# Reading a nanobody interface on MraZ

A surface that mixes oily side chains with charged ones poses a chemical problem: a binder must cover the nonpolar parts without stranding polar groups away from water. The site studied here, on the transcriptional regulator MraZ from Actinomycetota, was such a surface, largely helical and bordered by strands and loops.

Target sequence: MFFGEYEHAIDDKSRLTLPARFRDAMAGGVVLAKGLDGSVDVYPRATWEMNVVERIGRLDPLLPDTRLLQRHFFGGASEDTPDKQGRVHLPAALVRHGKLAKEVTVVGNYDHLEIWDRAAWAERLERIEGSADNVAQRLAEQHG

Starting nanobody: EVQLVESGGGLVQAGGSLRLSCVASGITFLSKYMAWYRQPPGNERDWVATIYTGGADYADSVKGRFTVSRDNAKNTLYLQMNSLEPEDTATYYCWDLGRQIWGQGTLVTVSS

Backbone model:
Amino acid sequence: MFFGEYEHAIDDKSRLTLPARFRDAMAGGVVLAKGLDGSVDVYPRATWEMNVVERIGRLDPLLPDTRLLQRHFFGGASEDTPDKQGRVHLPAALVRHGKLAKEVTVVGNYDHLEIWDRAAWAERLERIEGSADNVAQRLAEQHG
Amino acid sequence: EVQLVESGGGLVQAGGSLRLSCVASGITFLSKYMAWYRQPPGNERDWVATIYTGGADYADSVKGRFTVSRDNAKNTLYLQMNSLEPEDTATYYCWDLGRQIWGQGTLVTVSS
């Protein structure tokens, strides 16, 4: 399971060192893919195949929503194997999707990692904090 | 410019076997996420199998009888179909999940 936030940087060869505590889980290979909210996601390959390919790959591509999801997830996916230092290569298309500068935050999200531009992640956390109190209050009022 | 061309269809007796091929052209490599679909006469297109690096998934109706495989050097996807039944009669299409392109289809007819 993947938890926590880790500040990292992309090197001059477009590689990112994965947090050391996650290297064993990623050693069998990874898939880098576009996240739905503007992150670059990193999955263990087996998790990607079980949770993404199995679910989305069998959908009816005559439906426009299926084509959108398949193009989003599979059109930009990149398989890699971390090197001995735990580094993965970030393809230019994924760097553009995430709008990643050199400084990034790697965020654990249970079964995968998310790579965020560091400034964008800080901004997102501020918006989440501001919205969560309002949502919690509205949900409490609905039960009254 | 990218094209997928299926071949290997034909008439076969029930219990027989066929191997379908899907050759990709206009690209330097076959996509990692490829699938087979089939359309029985007068019916909707149904999912058959999806192949990926770690293996493949199959529809329940073909599991154990059909095997999808690939040859990346030839940019070719295969579907080995064994123990064919009349209900396997359909036009078979390959599908590139990432590029979102279909082949033209190859007809398989299984006679009883």
């Amino acid at each position: 399971m993947f938890f926590g936030e880790y500040e990292h940087a992309i090197d001059d060869k477009s590689r990112l060192t994965l947090p050391a505590r996650f290297r064993d889980a990623m050693a069998g290979g990874v898939v880098l893919a576009k996240g739905l909210d503007g992150s670059v996601d990193v999955y263990p390959r087996a998790t990607w195949e079980m949770n993404v390919v199995e679910r989305i790959g069998r959908l009816d591509p005559l439906l426009p929503d299926t084509r959108l999801l398949q193009r989003h997830f599979f059109g930009g996916a990149s398989e890699d194997t971390p090197d001995k230092q735990g580094r993965v290569h970030l393809p230019a298309a994924l760097v553009r999707h995430g709008k990643l500068a050199k400084e990034v935050t790697v965020v654990g999200n249970y079964d995968h990692l998310e790579i965020w531009d560091r400034a964008a992640w800080a901004e997102r956390l501020e918006r989440i904090e501001g919205s969560a109190d309002n949502v919690a209050q509205r949900l409490a009022e609905q039960h009254g | 410019e990218v094209q997928l061309v299926e071949s290997g269809g034909g008439l076969v007796q029930a219990g027989g076997s066929l191997r379908l091929s899907c050759v990709a052209s206009g690209i330097t490599f076959l996509s990692k996420y490829m699938a087979w679909y089939r359309q029985p006469p007068g019916n909707e297109r149904d999912w058959v199998a999806t192949i990926y690096t770690g293996g493949a998934d199959y529809a329940d109706s073909v599991k154990g009888r059909f095997t999808v495989s690939r040859d990346n050097a030839k940019n070719t996807l295969y579907l080995q179909m064994n123990s064919l039944e009349p209900e396997d009669t359909a036009t078979y299409y390959c599908w590139d999940l990432g590029r979102q392109i279909w082949g033209q289809g190859t007809l398989v007819t299984v006679s009883s």

All structures and effects on binding described here came from computation, with nothing measured. Numbering runs sequentially along each chain, without an antibody scheme. Every edit was made to the binder, starting from the running best.

## CDR1, CDR2 and the acidic patch

Step 1 paired p.Thr50Gly with p.Gly54Ser in CDR2, after which the binder was predicted to hold on far more loosely than the starting design. Thr50 had hydrogen-bonded to the backbone of target Gly57, and the Gly54 backbone to target Glu49. No reliable pose emerged, and neither edit could be singled out.

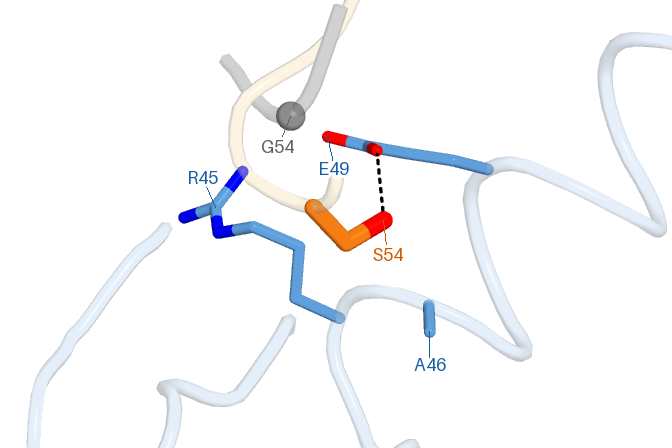
Close-up of p.Gly54Ser with target Arg45, Ala46 and Glu49, showing the old side chain in gray, the new in orange and the target in blue. Dashes in these pictures mark polar contacts in a single prediction; some don't hold up in repeat predictions, and the text doesn't count them.

In step 2, p.Lys32Arg in CDR1 and p.Asp57Val in CDR2 made the modelled binder stickier. Lys32 had only rested against target Glu79, whereas arginine formed a salt bridge. Asp57 had lain against target Glu54, acid beside acid, and valine extended that contact to target Glu49 and Val53. Better charge pairing and added packing were both plausible causes. The two edits entered the running best.

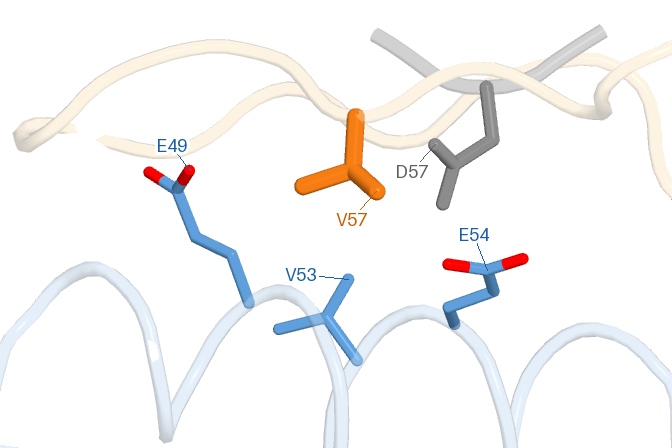
The p.Asp57Val edit beside target Glu49, Val53 and Glu54.

The step 3 variant, p.Tyr33Phe in CDR1, appeared to be a weaker binder in the model. Phenylalanine still packed against target Trp48 and Phe74 and added Ala77, but lost tyrosine's hydrogen bonds to target Trp48 and Glu79. Those bonds were apparently worth more than the extra packing.

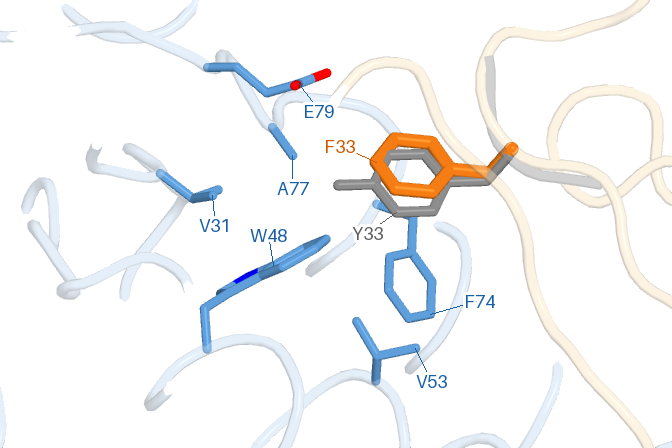
The p.Tyr33Phe edit among target Trp48, Phe74, Ala77 and Glu79.

For step 4, p.Thr50Val, the predicted outcome was a large loss. In the running best, Thr50 lay against target Val53, and the variant could not be placed with confidence. Valine has nearly threonine's shape, so the hydroxyl may have mattered, although that packing contact did not explain why.

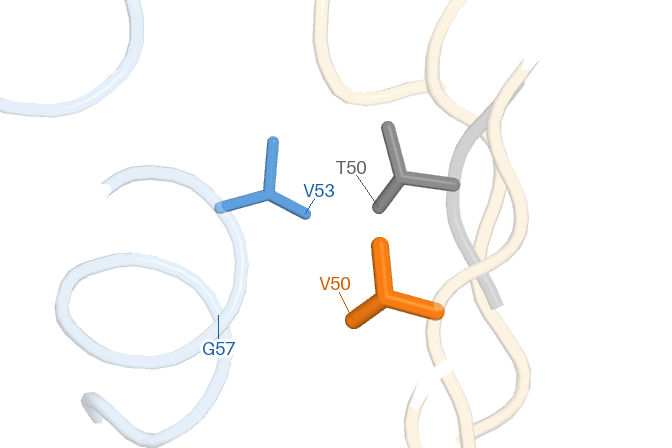
The p.Thr50Val edit near target Val53 and Gly57.

With p.Thr50Asn and p.Tyr52Ile in step 5, computed binding fell steeply, leaving no dependable pose. Besides disturbing Thr50, the pair removed a CDR2 ring that touched target Trp48, Glu49 and Glu79 and hydrogen-bonded to Glu49. Either change could have been responsible.

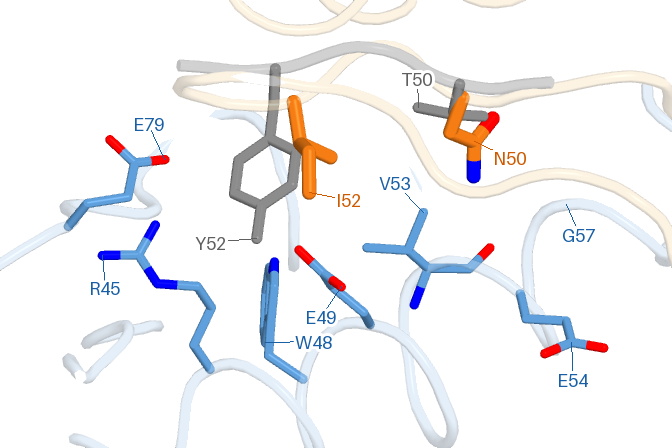
The p.Thr50Asn and p.Tyr52Ile edits laid onto the earlier pose, with target Trp48, Glu49, Val53 and Glu79.

Step 6, p.Gly54His with p.Val57Ile, was predicted to fall far below the running best. The Gly54 backbone had by then been hydrogen-bonding to target Arg45, while Val57 met target Glu49, Val53 and Glu54. Both replacements added bulk, so crowding was possible, but the model was too uncertain to show it.

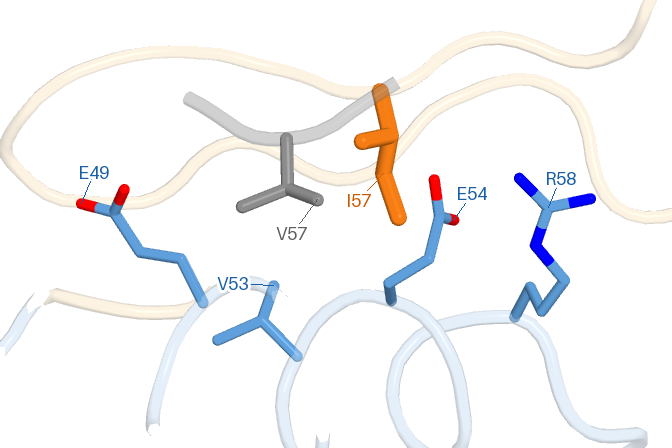
The p.Val57Ile edit with target Glu49, Val53, Glu54 and Arg58.

After p.Tyr33Met and p.Val57Trp in step 7, the expected grip was much looser. Methionine lacked the ring and hydroxyl that had engaged target Trp48 and Glu79, and tryptophan needed far more room than valine beside target Val53. No credible complex resulted.

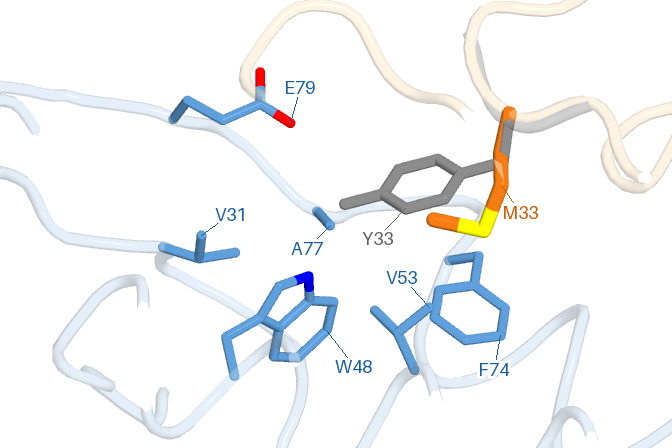
The p.Tyr33Met edit laid onto the earlier pose, among target Trp48, Phe74 and Glu79.

In step 8, p.Tyr52Val and the CDR3 edit p.Leu97Trp left the binder far less sticky by prediction. Valine could not reproduce Tyr52's hydrogen bond to target Glu49, and tryptophan enlarged a residue already touching target Gln70 and Phe74. The pose was unresolved, as was each edit's share.

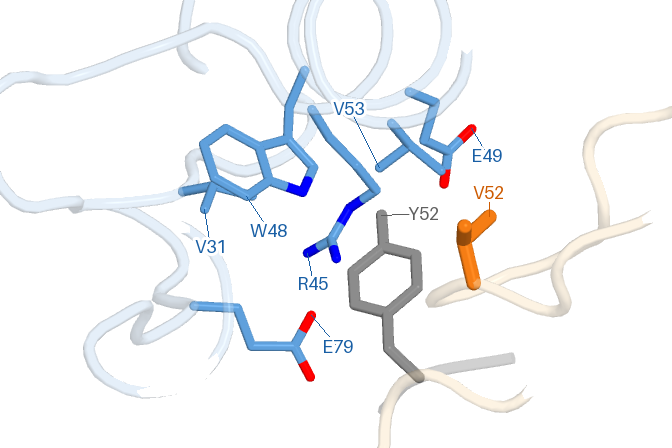
The p.Tyr52Val edit near target Trp48, Glu49 and Glu79.

## CDR3 and the neighboring loops

The step 9 variant, p.Trp95Glu, was modelled as a much weaker binder. Trp95 had both packed against target Gln70 and hydrogen-bonded to it, whereas the variant found no convincing placement. A charged carboxylate was presumably a poor substitute for a neutral ring with an NH donor.

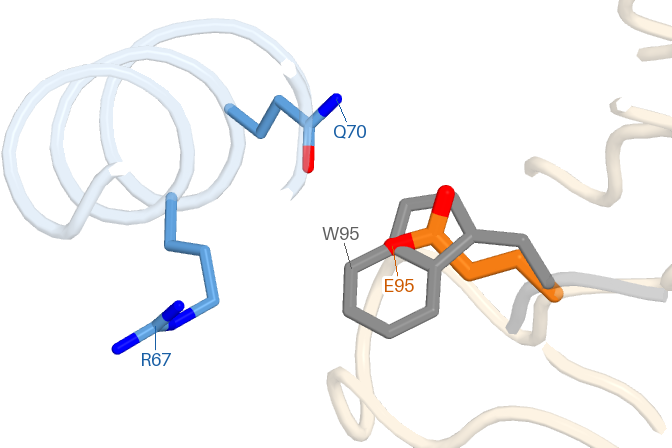
The p.Trp95Glu edit laid onto the earlier pose, near target Arg67 and Gln70.

Step 10 combined p.Tyr33Phe with p.Trp95Phe, and the computed result was a loss. Phe33 again gave up the bonds to target Trp48 and Glu79, while Phe95 only grazed target Gln70. Since p.Tyr33Phe had already lost on its own, the cost of Phe95 remained unclear.

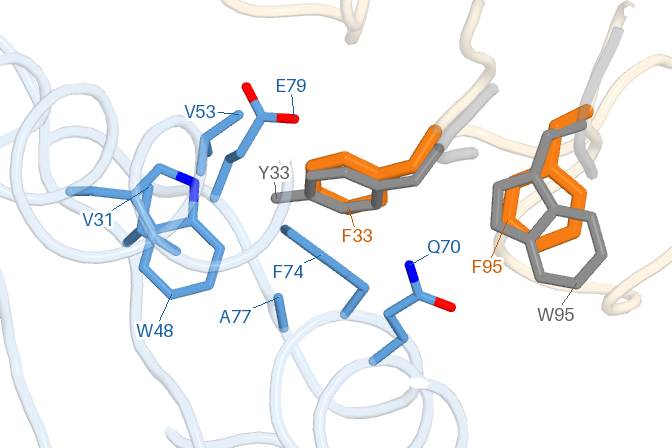
The p.Tyr33Phe and p.Trp95Phe edits with target Trp48, Gln70, Phe74 and Glu79.

With p.Trp95His in step 11, predicted binding went up. Histidine kept the hydrogen bond to target Gln70 while shedding the packing, and the binder's framework Tyr37 traded a bond to the target Gly57 backbone for one to Gln70. The gain came even though Arg32 lost its salt bridge. A smaller polar ring may have let more partners reach the glutamine. His95 was carried forward.

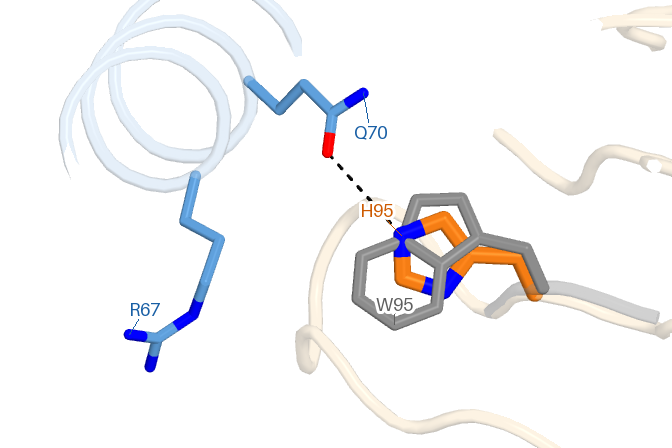
The p.Trp95His edit beside target Arg67 and Gln70.

In step 12, the model placed p.Tyr33Leu with p.Gly54Trp far beneath the running best, without a trustworthy pose. Leucine could not make tyrosine's hydrogen bonds. Gly54 had only skimmed target Arg45, Glu49 and Glu79, but light contact did not guarantee room for tryptophan.

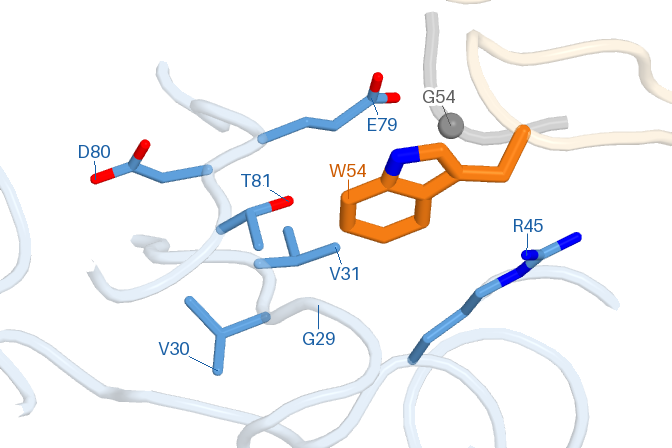
The p.Gly54Trp edit near target Val31, Arg45 and Glu79.

After the CDR3 edits p.Leu97Met and p.Gly98Val in step 13, the binder was predicted to hold on more tightly. Methionine preserved leucine's contacts with target Gln70 and Phe74. Gly98 had scarcely reached target Arg71, whereas valine settled against target Phe74 and Gly75, and binder Tyr37 regained its backbone bond. Added nonpolar coverage was a likely contributor, though neither edit was tested alone. Both joined the running best.

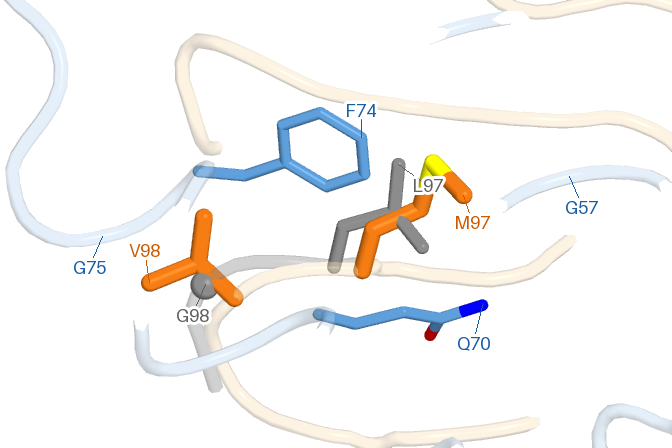
The p.Leu97Met and p.Gly98Val edits against target Gln70, Phe74 and Gly75.

Step 14, p.Val57Glu with p.Met97Ile, made the modelled binder much less sticky, with no secure pose. Val57 had touched target Glu49 and Val53, so glutamate risked repulsion, while isoleucine altered the side chain facing target Gln70 and Phe74.

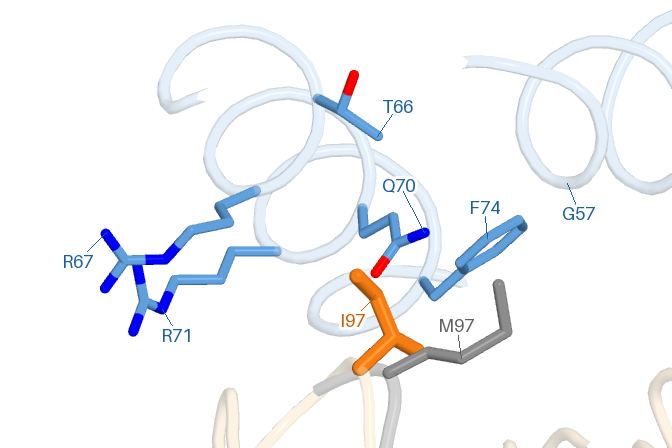
The p.Met97Ile edit laid onto the earlier pose, near target Gln70 and Phe74.

Alone in step 15, p.Met97Ile gave a weaker predicted binder. Isoleucine still touched target Gln70 and Phe74, but binder Tyr37 lost both hydrogen bonds and binder Arg45 left target Pro61. Branching close to the backbone may have shifted the fit. This milder loss suggested that Glu57 had added to the damage in step 14.

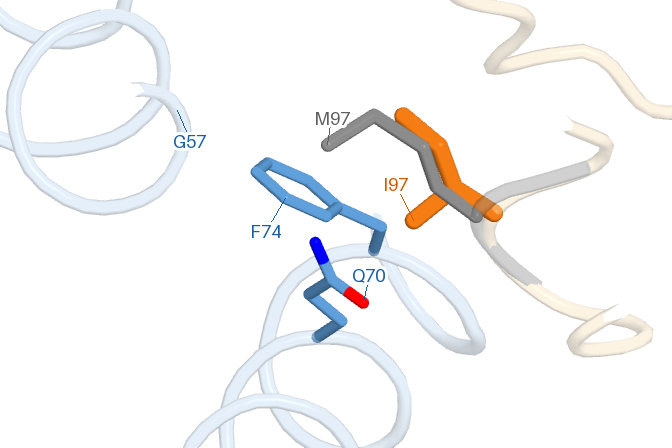
The p.Met97Ile edit with target Gly57, Gln70 and Phe74.

## The aromatic pocket facing CDR1

Step 16 applied p.Tyr33Phe to the updated running best, and the computed outcome was again a loss. Packing against target Trp48, Phe74 and Ala77 was preserved, and only the hydrogen bonds to target Trp48 and Glu79 vanished. This was the cleanest evidence for the hydroxyl's value.

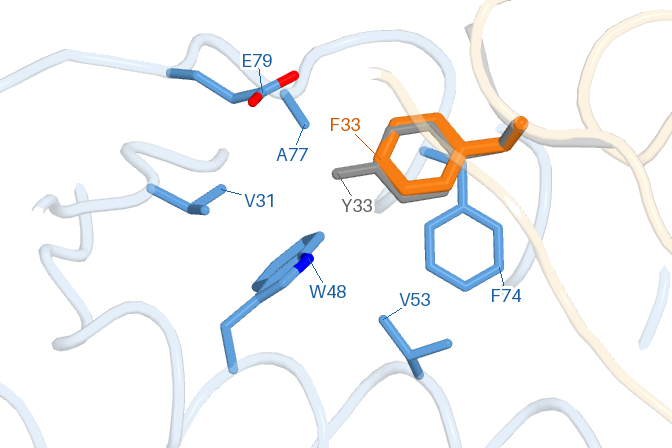
The p.Tyr33Phe edit with target Trp48, Phe74, Ala77 and Glu79.

With p.Tyr33Trp in step 17, expected binding dropped sharply. The larger ring reached target Val53 and bonded to the target Phe74 backbone, but forfeited both of tyrosine's hydrogen bonds. Binder Trp47 also parted from target Arg58, and binder Tyr52 from target Trp48. The new contacts apparently could not compensate.

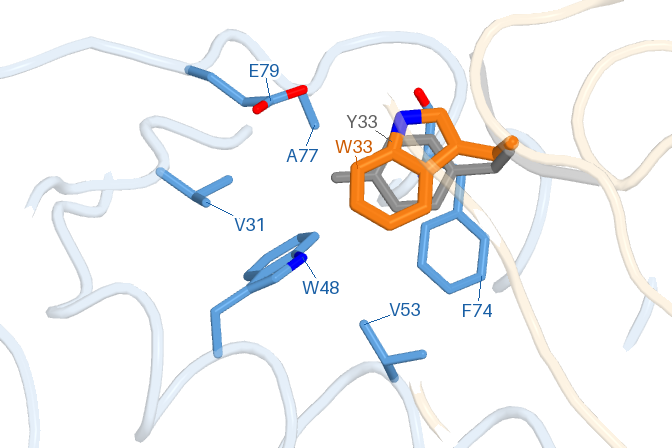
The p.Tyr33Trp edit among target Trp48, Val53, Phe74 and Ala77.

Step 18, p.Tyr33Arg, was predicted to land far below the running best, and its pose was indeterminate. Arginine might in principle have paired with target Glu79, but a flexible cation probably suited the space beside target Trp48 and Phe74 poorly.

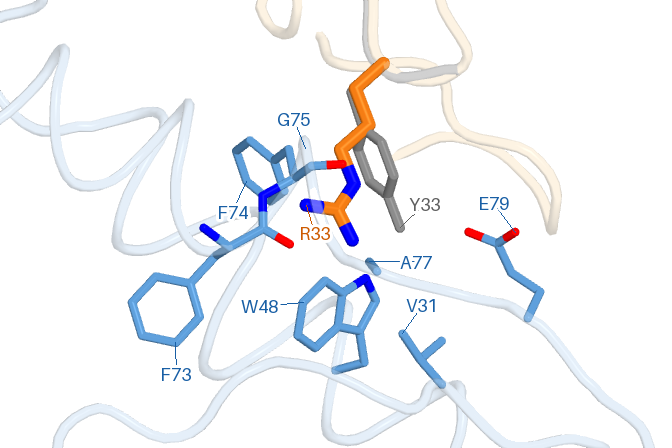
The p.Tyr33Arg edit laid onto the earlier pose, with target Trp48, Phe74 and Glu79.

## What MraZ asked of a binder

The best design overall came from step 13 and carried p.Lys32Arg, p.Asp57Val, p.Trp95His, p.Leu97Met and p.Gly98Val. It was predicted to bind far better than the start, with a confidently modelled interface.

Final nanobody: EVQLVESGGGLVQAGGSLRLSCVASGITFLSRYMAWYRQPPGNERDWVATIYTGGAVYADSVKGRFTVSRDNAKNTLYLQMNSLEPEDTATYYCHDMVRQIWGQGTLVTVSS

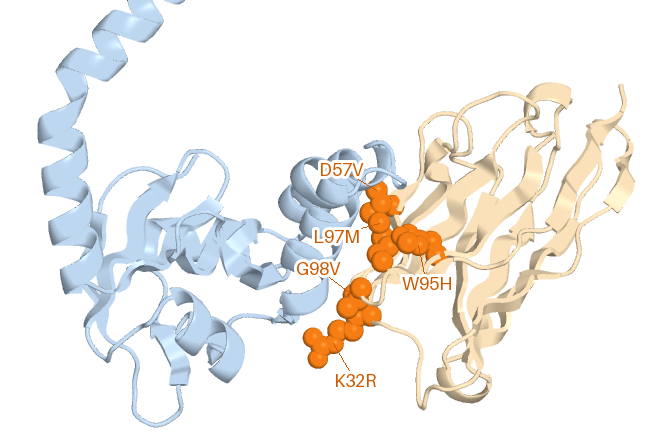
The final complex, with the target pale blue, the binder pale orange and side chains that differ from the start as orange spheres.

The predictions favored tyrosine at binder position 33, its ring against target Trp48 and Phe74 and its hydroxyl bonded to Trp48 and Glu79. They favored a compact polar ring at 95, joining binder Tyr37 and Gln100 around target Gln70. As pairs, they favored Met97 with Val98 over target Phe74, and Arg32 with a small nonpolar residue at 57, although Arg32 ended up bonded to the target Ala77 backbone. The binder's framework Trp47 and Trp102 supplied further packing, on target Arg58 and Pro61 respectively.

The predictions also favored keeping binder Thr50 and, less certainly because they were changed only in pairs, Tyr52 and Gly54. They argued against replacing Tyr33, against isoleucine at 97 and glutamate at 95, and probably against acidic or bulky side chains at 57.